# Mutations in a nanobody modelled against a Peribacillus NAD(P)H-binding protein

The starting design was a 125-residue nanobody (VHH) that had no well-defined position on its target, an NAD(P)H-binding protein from Peribacillus. All structures and binding effects described here were computed, and none was measured experimentally.

Target sequence: MDKNGAIKLVDAAKKNGIERFVMLSSFGSDNPEQAQEGMRHYLEAKHDADEYLKASELTYTIVRPVTLTNEQAIGKIFADEKVDHTNKSIPRTDVAAVLAQSVIEEKTFNKTFKIFSGTLRIKEALNNI

Starting nanobody: EVQLLESGGGLVQPGGSLRLSCAASGRTSNILLMGWFRQAPGKGREFVATIVVEMGITYYGDSVKGRFTISRDNSKNTAYLQMNSLRAEDTAVYYCAAPADLDLGSVADLIYTYWGQGTQVTVSS

Computed backbone of the complex, before any changes:
Amino acid sequence: MDKNGAIKLVDAAKKNGIERFVMLSSFGSDNPEQAQEGMRHYLEAKHDADEYLKASELTYTIVRPVTLTNEQAIGKIFADEKVDHTNKSIPRTDVAAVLAQSVIEEKTFNKTFKIFSGTLRIKEALNNI
Amino acid sequence: EVQLLESGGGLVQPGGSLRLSCAASGRTSNILLMGWFRQAPGKGREFVATIVVEMGITYYGDSVKGRFTISRDNSKNTAYLQMNSLRAEDTAVYYCAAPADLDLGSVADLIYTYWGQGTQVTVSS
């Protein structure tokens, strides 16, 4: 989803009285200028959406996954605010579980962090941010 | 496009039970999560429950944990919210929600994109 789509959904959340907002972004959206040329416009759009949400006064969580796969979820991840590079991936259902847990996980409130498959159970990984 | 339709709301006495349904239609094959939210008069929307469709893992807001149960019938694309031990503070419009599709190599920007129109639950003597 691009910046315009994110703006519409953030604005709709505010109109409907939603104060808690969890957004799926992308691993490289913090440094789109470092991306390969084919990815730069995509990551710039993600970056702009991230910044719009951060400025919105919602209690946000922004999750930046690596490449998603259709492999079976294992319920174990790595999560950190500062990861510069990795070749890892993450099953789509593990990402969905991270998004679901983040709604209620106070350690993720007003946080932006990166995820990929790892060794910690999701709740444990999110509590270590 | 996904359409969500809630049903099962109504008037119930304190301590009673009620079961809400959320039927999903349209492009439902990639729905990974289904959730329930509620909004009482003069308050913001509150998270109630979510189910991870494939794994069956459930999450609950603190105010309903132990009293409410979310479940799903995969054959009907329907999520249910069983509400037991109802209290006056459970009075609200209850909304079903689902995120936009995730596909391989793509990243969804928002977790809950599709919303139902809501069903009223009133807990009163």

Residues are numbered sequentially along each chain, without an antibody numbering scheme. Each candidate was made from the best design so far, called the template, and compared with it.

## V107->I

The CDR3 mutation V107->I gave a better predicted binder and was carried forward. The nanobody now took up a defined position, with I107 against target L24 and S25 and the helical residues Y42 and K46. Isoleucine keeps the branched shape of valine and adds one carbon, which may have helped this version of the loop reach between the target's strand and helix.

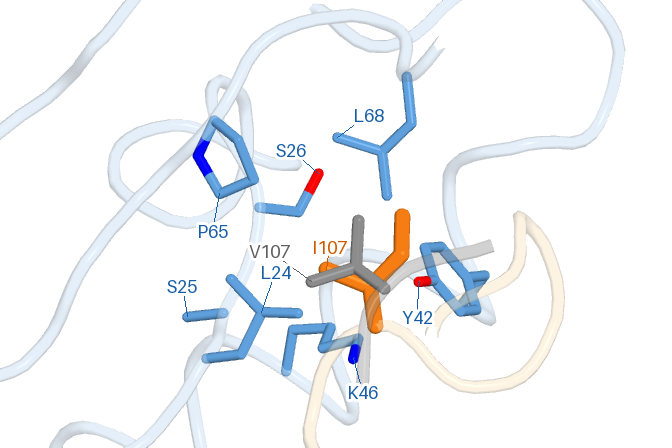
V107->I is shown with the old side chain in gray, the new one in orange and target residues, including L24, S25, Y42 and K46, in blue. The close-ups each come from a single predicted structure, whose polar contacts are dashed; a bond that most other predictions lack is treated as absent in the text.

## L33->F + M55->G

Combining L33->F in CDR1 with M55->G in CDR2 made a far poorer predicted binder, and the template was kept. Binder L33 had rested on target A96 and A100, and M55 on target A73 and T93, but the candidate could not be placed reliably. A phenyl ring may have crowded the alanine face of the helix, while glycine removed a contacting side chain and probably loosened CDR2. This candidate did not separate the two effects.

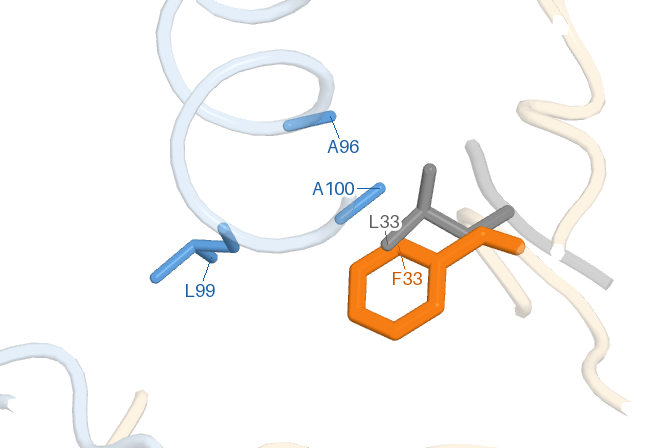
L33->F is shown beside target A96, L99 and A100.

## L102->V + L110->I + I111->S

A far poorer predicted binder resulted from L102->V + L110->I + I111->S, all in CDR3, and the set was dropped. In the template, L102 lay against target L24, A96 and L99 and made a backbone hydrogen bond to R92. Binder L110 met target L9 and F21, while I111 touched target L99 and paired its backbone with that of V22.

The candidate had no settled binding position. Shortening one side chain, rebranching another and making the third polar probably disrupted the hydrophobic patch around the target strand, although no single mutation could be blamed.

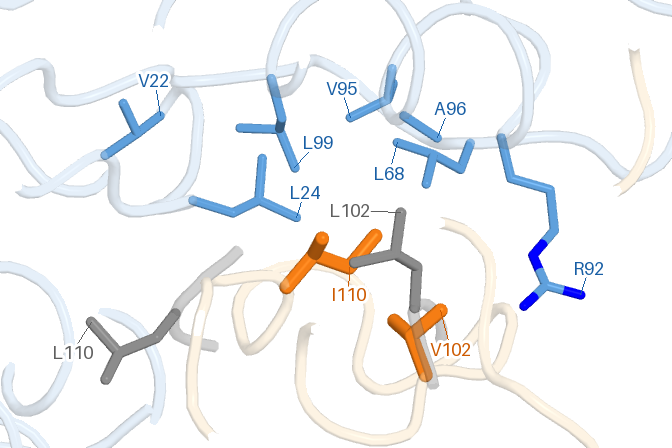
L102->V and L110->I appear with target residues including V22, L24, A96 and L99.

## L102->Y

On its own, L102->Y produced a poorer predicted binder, so leucine stayed. It had bridged target L24 on the strand and A96 and L99 on the helix, whereas tyrosine left the nanobody's placement uncertain. This nonpolar space probably had difficulty accommodating a longer, rigid ring tipped with a hydroxyl group.

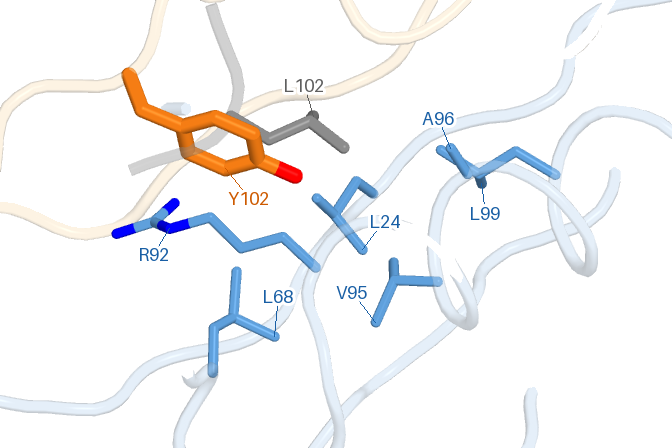
L102->Y is drawn among target L24, L68, R92, V95, A96 and L99.

## L33->W

The candidate carrying L33->W was a far poorer predicted binder and was set aside. The contact between this CDR1 leucine and target A96 and A100 gave way to an ill-defined complex. Alanines let a partner approach a helix closely, so an indole may have been too bulky here. That reading also fitted the earlier candidate containing F33.

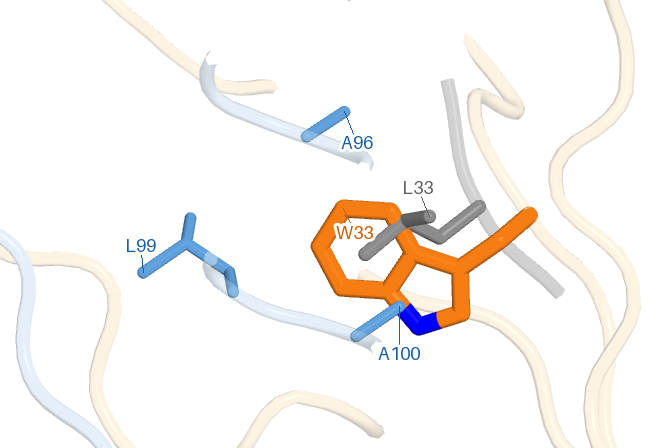
L33->W is shown next to target A96, L99 and A100.

## M55->L + I107->F

With M55->L + I107->F, the nanobody was a comparable predicted binder, and the template did not change. In CDR2, L55 met target A73 and T93 just as methionine had. In CDR3, F107 kept the contact with target K46 but exchanged L24, S25 and Y42 for D2 and A45.

Further along the loop, binder I111 took over target L9 and F21 from L110 and lost target L99. CDR3 seemed to have traded one set of contacts for another of similar value.

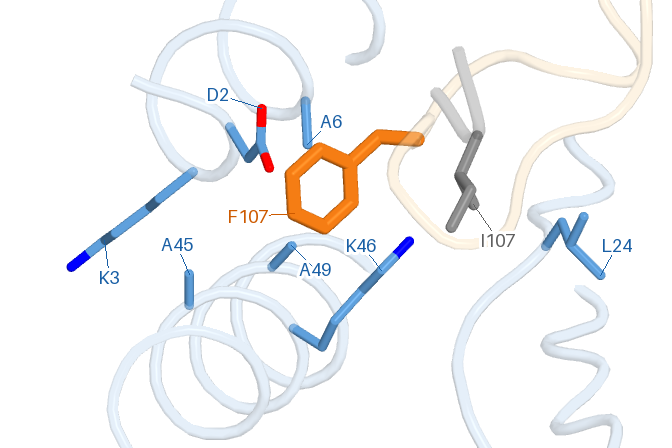
I107->F is shown with the old binder laid onto the new pose, near target D2, L24, A45 and K46.

## D109->G

D109->G yielded a better predicted binder, which became the template. The CDR3 aspartate had only grazed target M1, M23 and L24, and glycine kept just a marginal contact with L24. Binder L102 also lost its backbone hydrogen bond to target R92, so the contacts did not explain the gain. Removing a charge from nonpolar surroundings, or freeing the backbone beside the target strand, may have helped.

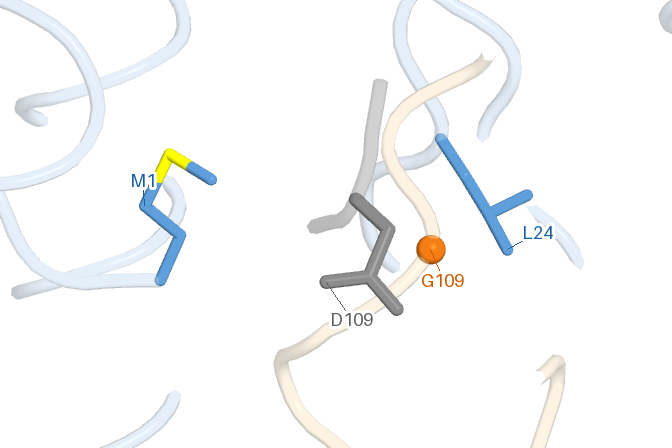
D109->G appears alongside target M1 and L24.

## L102->Y on the G109 template

Repeated on the new template, L102->Y gave a far poorer predicted binder and was again discarded. Leucine had been nestled against target L24, V95 and A96, and no dependable arrangement emerged with tyrosine. Any flexibility supplied by binder G109 apparently did not make room for the ring.

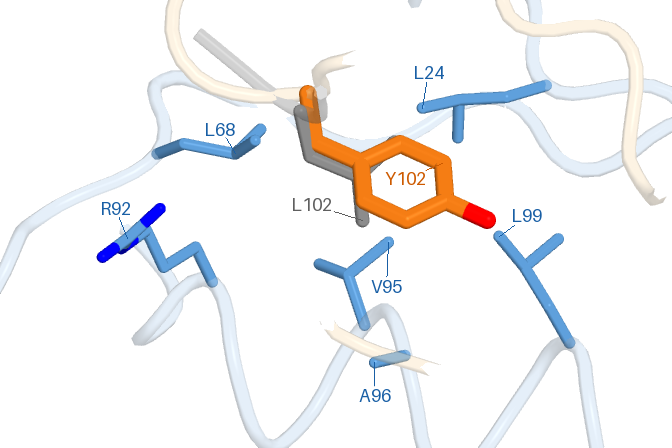
L102->Y is shown with target L24, L68, R92, V95, A96 and L99.

## L104->P

The mutation L104->P made a better predicted binder and was adopted. This CDR3 leucine had lacked a consistent partner, whereas proline lay against L68 in a target loop. Binder S106 also gained a backbone hydrogen bond to target K46, I107 reached target D2, and T113 met target L9. Because proline restricts the backbone, these scattered gains suggested a change in how the whole loop was held.

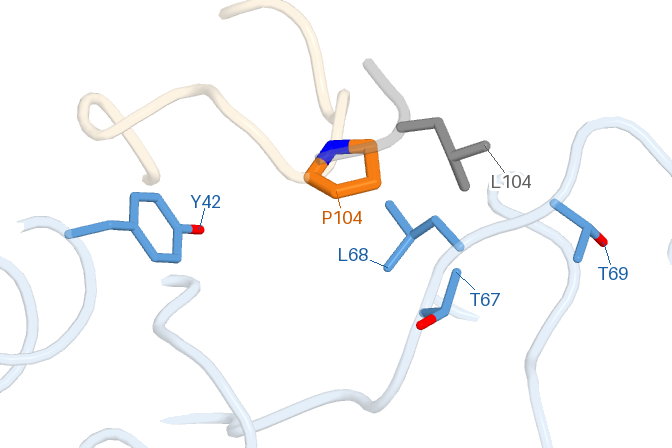
L104->P is drawn near target Y42, T67, L68 and T69.

## N30->S

N30->S left the nanobody neither a better nor a poorer predicted binder, and asparagine was retained. In CDR1, N30 had leaned on target R92 and hydrogen-bonded to it, while the shorter serine hardly reached it.

CDR3 shifted as well. Binder P104 moved from target L68 to N70, G105 formed a backbone hydrogen bond with target L68, and L110 gained target M23. Meanwhile binder L102 lost target L24, and S106 lost its bond to target K46. The gains and losses may have roughly cancelled.

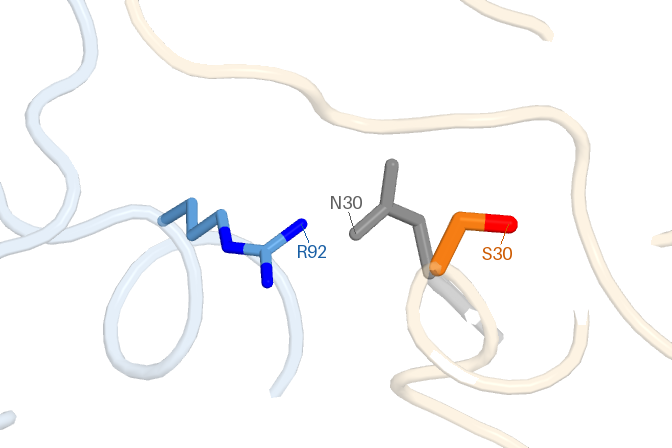
N30->S is shown beside target R92.

## L32->D + M55->I

Together, L32->D + M55->I produced a far better predicted binder, and both entered the template. In CDR1, L32 had lain against target R92 and A96, and aspartate replaced that packing with a salt bridge to R92. In CDR2, I55 kept target T93 but no longer reached A73. Contacts of binder L102 with target L24 and of binder I107 with target D2 were also lost.

Pairing the arginine with a carboxylate was the most plausible source of the improvement, but neither mutation was examined alone.

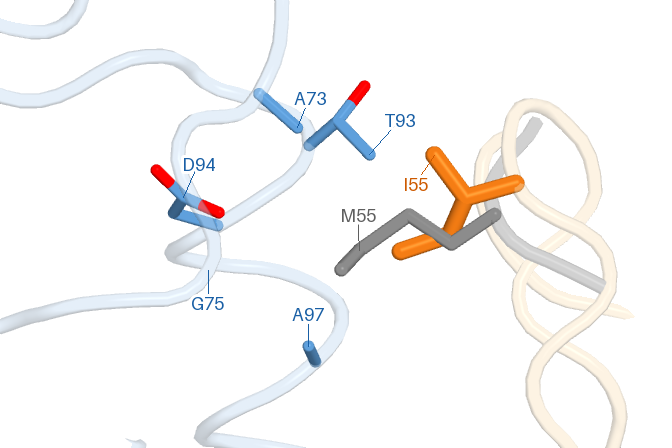
M55->I appears with target A73, G75, T93, D94 and A97.

## G109->I + L110->K

The CDR3 pair G109->I + L110->K gave a poorer predicted binder and was not kept. Like glycine, I109 only brushed target M1, M23 and L24, adding a faint contact with K46. Binder L110 had covered target F21, whereas lysine lay against M1 and L9. Binder R45, L102 and I107 also lost their contacts with target N16, L99 and K46, respectively.

A charge was probably ill suited to the aromatic patch, and a branched residue at 109 may have constrained the backbone beside the strand. Either could have accounted for the decline.

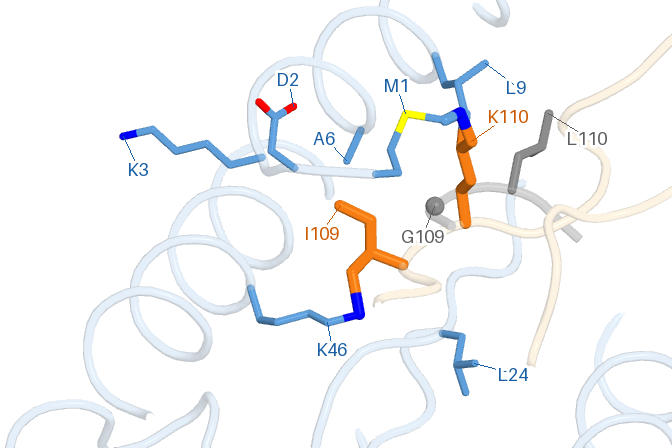
G109->I and L110->K are shown with target residues including M1, L9, L24 and K46.

## P104->Y + I107->V + A108->V

A better predicted binder came from P104->Y + I107->V + A108->V, and this CDR3 variant became the template. Y104 gave up proline's contact with target L68 and found no regular partner. V107 made a backbone hydrogen bond to target K46 in place of isoleucine's packing against M1, Y42 and K46. Binder A108 had only skimmed target L24 and K46, but valine settled against M1 and A6.

Elsewhere, framework R45 gained a backbone hydrogen bond with target N16, and binder L102 regained target L24. The new hydrophobic contact at 108 may have offset the packing lost nearby, although the contributions were not isolated. P104 and I107, each helpful earlier, were dispensable in this combination.

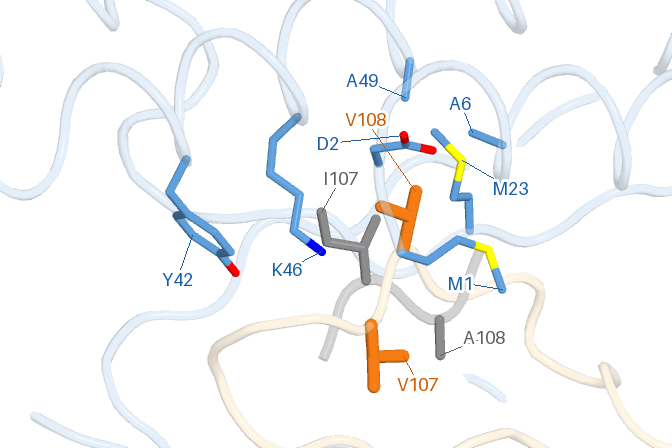
I107->V and A108->V are drawn with target residues including M1, A6, Y42 and K46.

## L102->P

L102->P resulted in a far poorer predicted binder and was rejected. Leucine had filled the space between target L24, A96 and L99, and with proline the complex was no longer well defined. Proline has less reach and constrains the backbone, so it probably left this space underfilled, distorted CDR3, or both.

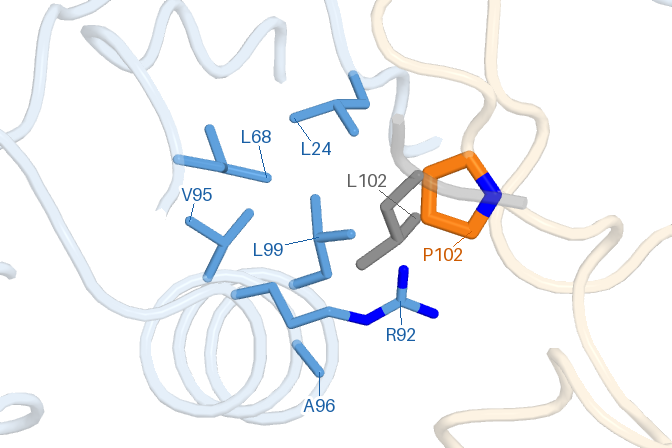
L102->P is shown among target L24, L68, R92, V95, A96 and L99.

## V52->D

Introducing V52->D into CDR2 made the nanobody a far poorer predicted binder, and valine remained. It had sat against A97 on the target helix, while the aspartate variant could not be positioned with any certainty. Burying a carboxylate against alanine would be expected to strip away its water without supplying a compensating charge.

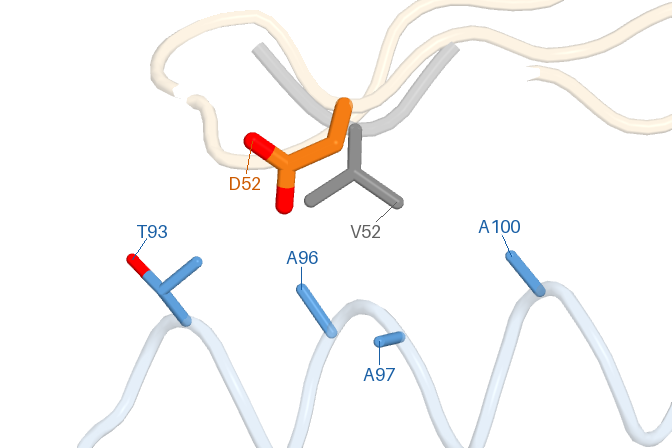
V52->D is shown with the variant laid onto the earlier design's pose, beside target T93, A96, A97 and A100.

## V52->F

The V52->F candidate was also a far poorer predicted binder, leaving the template unchanged. Valine's fit against target A97 was again replaced by an uncertain placement. Nonpolar character alone was therefore not enough, and the two substitutions together suggested that this position needed a side chain both small and hydrophobic.

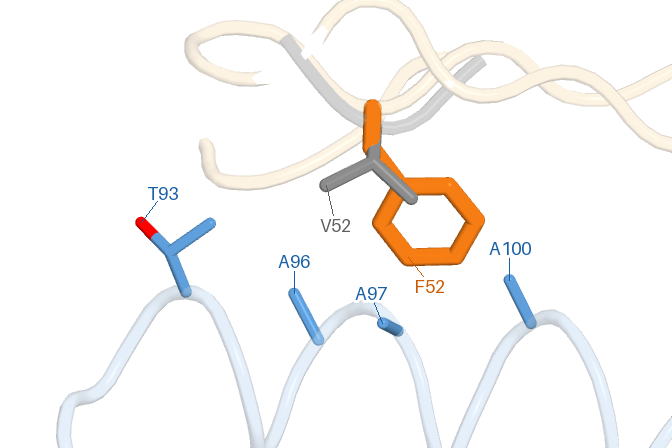
V52->F appears near target T93, A96, A97 and A100, with the variant superimposed on the earlier design's pose.

## S106->Y

S106->Y gave a poorer predicted binder and was not carried forward. The CDR3 serine had made only glancing contact with target M1, whereas tyrosine rested against target Y42. However, framework R45 lost its backbone hydrogen bond with target N16. The new aromatic contact may have come at the cost of how the rest of the nanobody was seated.

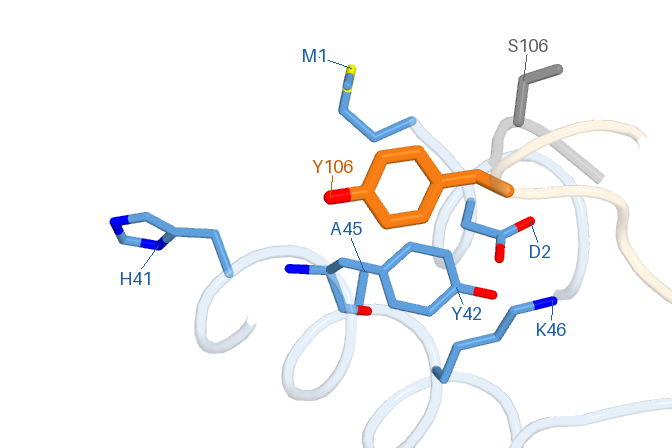
S106->Y is drawn with target M1, D2, H41, Y42, A45 and K46.

## The final design

The best design overall was the template established by P104->Y + I107->V + A108->V. It was a far better predicted binder than the starting nanobody, and its interface was modelled with confidence. It differed from the start by L32->D + M55->I + L104->Y + A108->V + D109->G, position 107 having returned to valine.

Final nanobody: EVQLLESGGGLVQPGGSLRLSCAASGRTSNIDLMGWFRQAPGKGREFVATIVVEIGITYYGDSVKGRFTISRDNSKNTAYLQMNSLRAEDTAVYYCAAPADLDYGSVVGLIYTYWGQGTQVTVSS

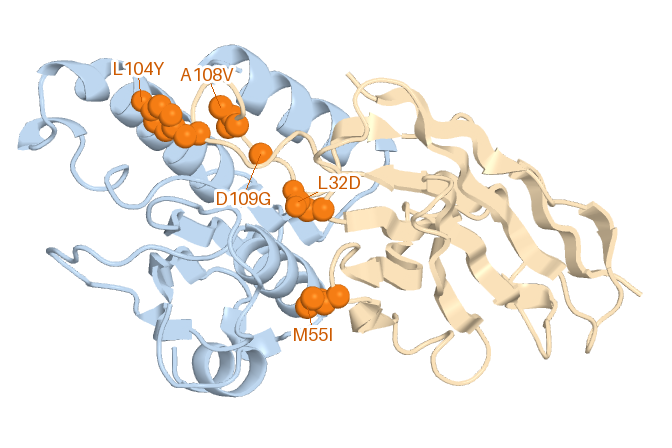
The whole final complex is shown with the target in pale blue, the binder in pale orange and the side chains that differ from the start as orange spheres.

## What the target wants from a binder

Along the target helix from R92 to I104, the predictions favored compact aliphatic side chains opposite A96 and A97, supplied by binder L33 and V52. Binder E54 and I55 met target T93, while T50, Y59 and framework F47 covered the target stretch from A100 to I104. Acidic partners suited target R92, which formed salt bridges with binder D32, D101 and D103.

At the target strand from F21 to L24, the favored design combined backbone pairing with hydrophobic packing. Binder G109 and I111 hydrogen-bonded to the backbones of target L24 and V22, and L110 covered target F21. Leucine was preferred to every alternative tried at binder position 102, where it linked strand and helix. At the margins, binder V108 met target M1 and A6, V107 made a backbone hydrogen bond to target K46, and framework Q39, R45 and W115 engaged the target segment from N16 to I18.

The predictions argued against aromatic rings at binder positions 33, 52 and 102, proline at 102, aspartate at 52 or 109, and tyrosine at 106. Polar replacements at 110 and 111 were also disfavored, though seen only alongside other mutations. Positions 55, 104 and 107 tolerated more variety, provided the close hydrophobic fit against the helix and strand was preserved.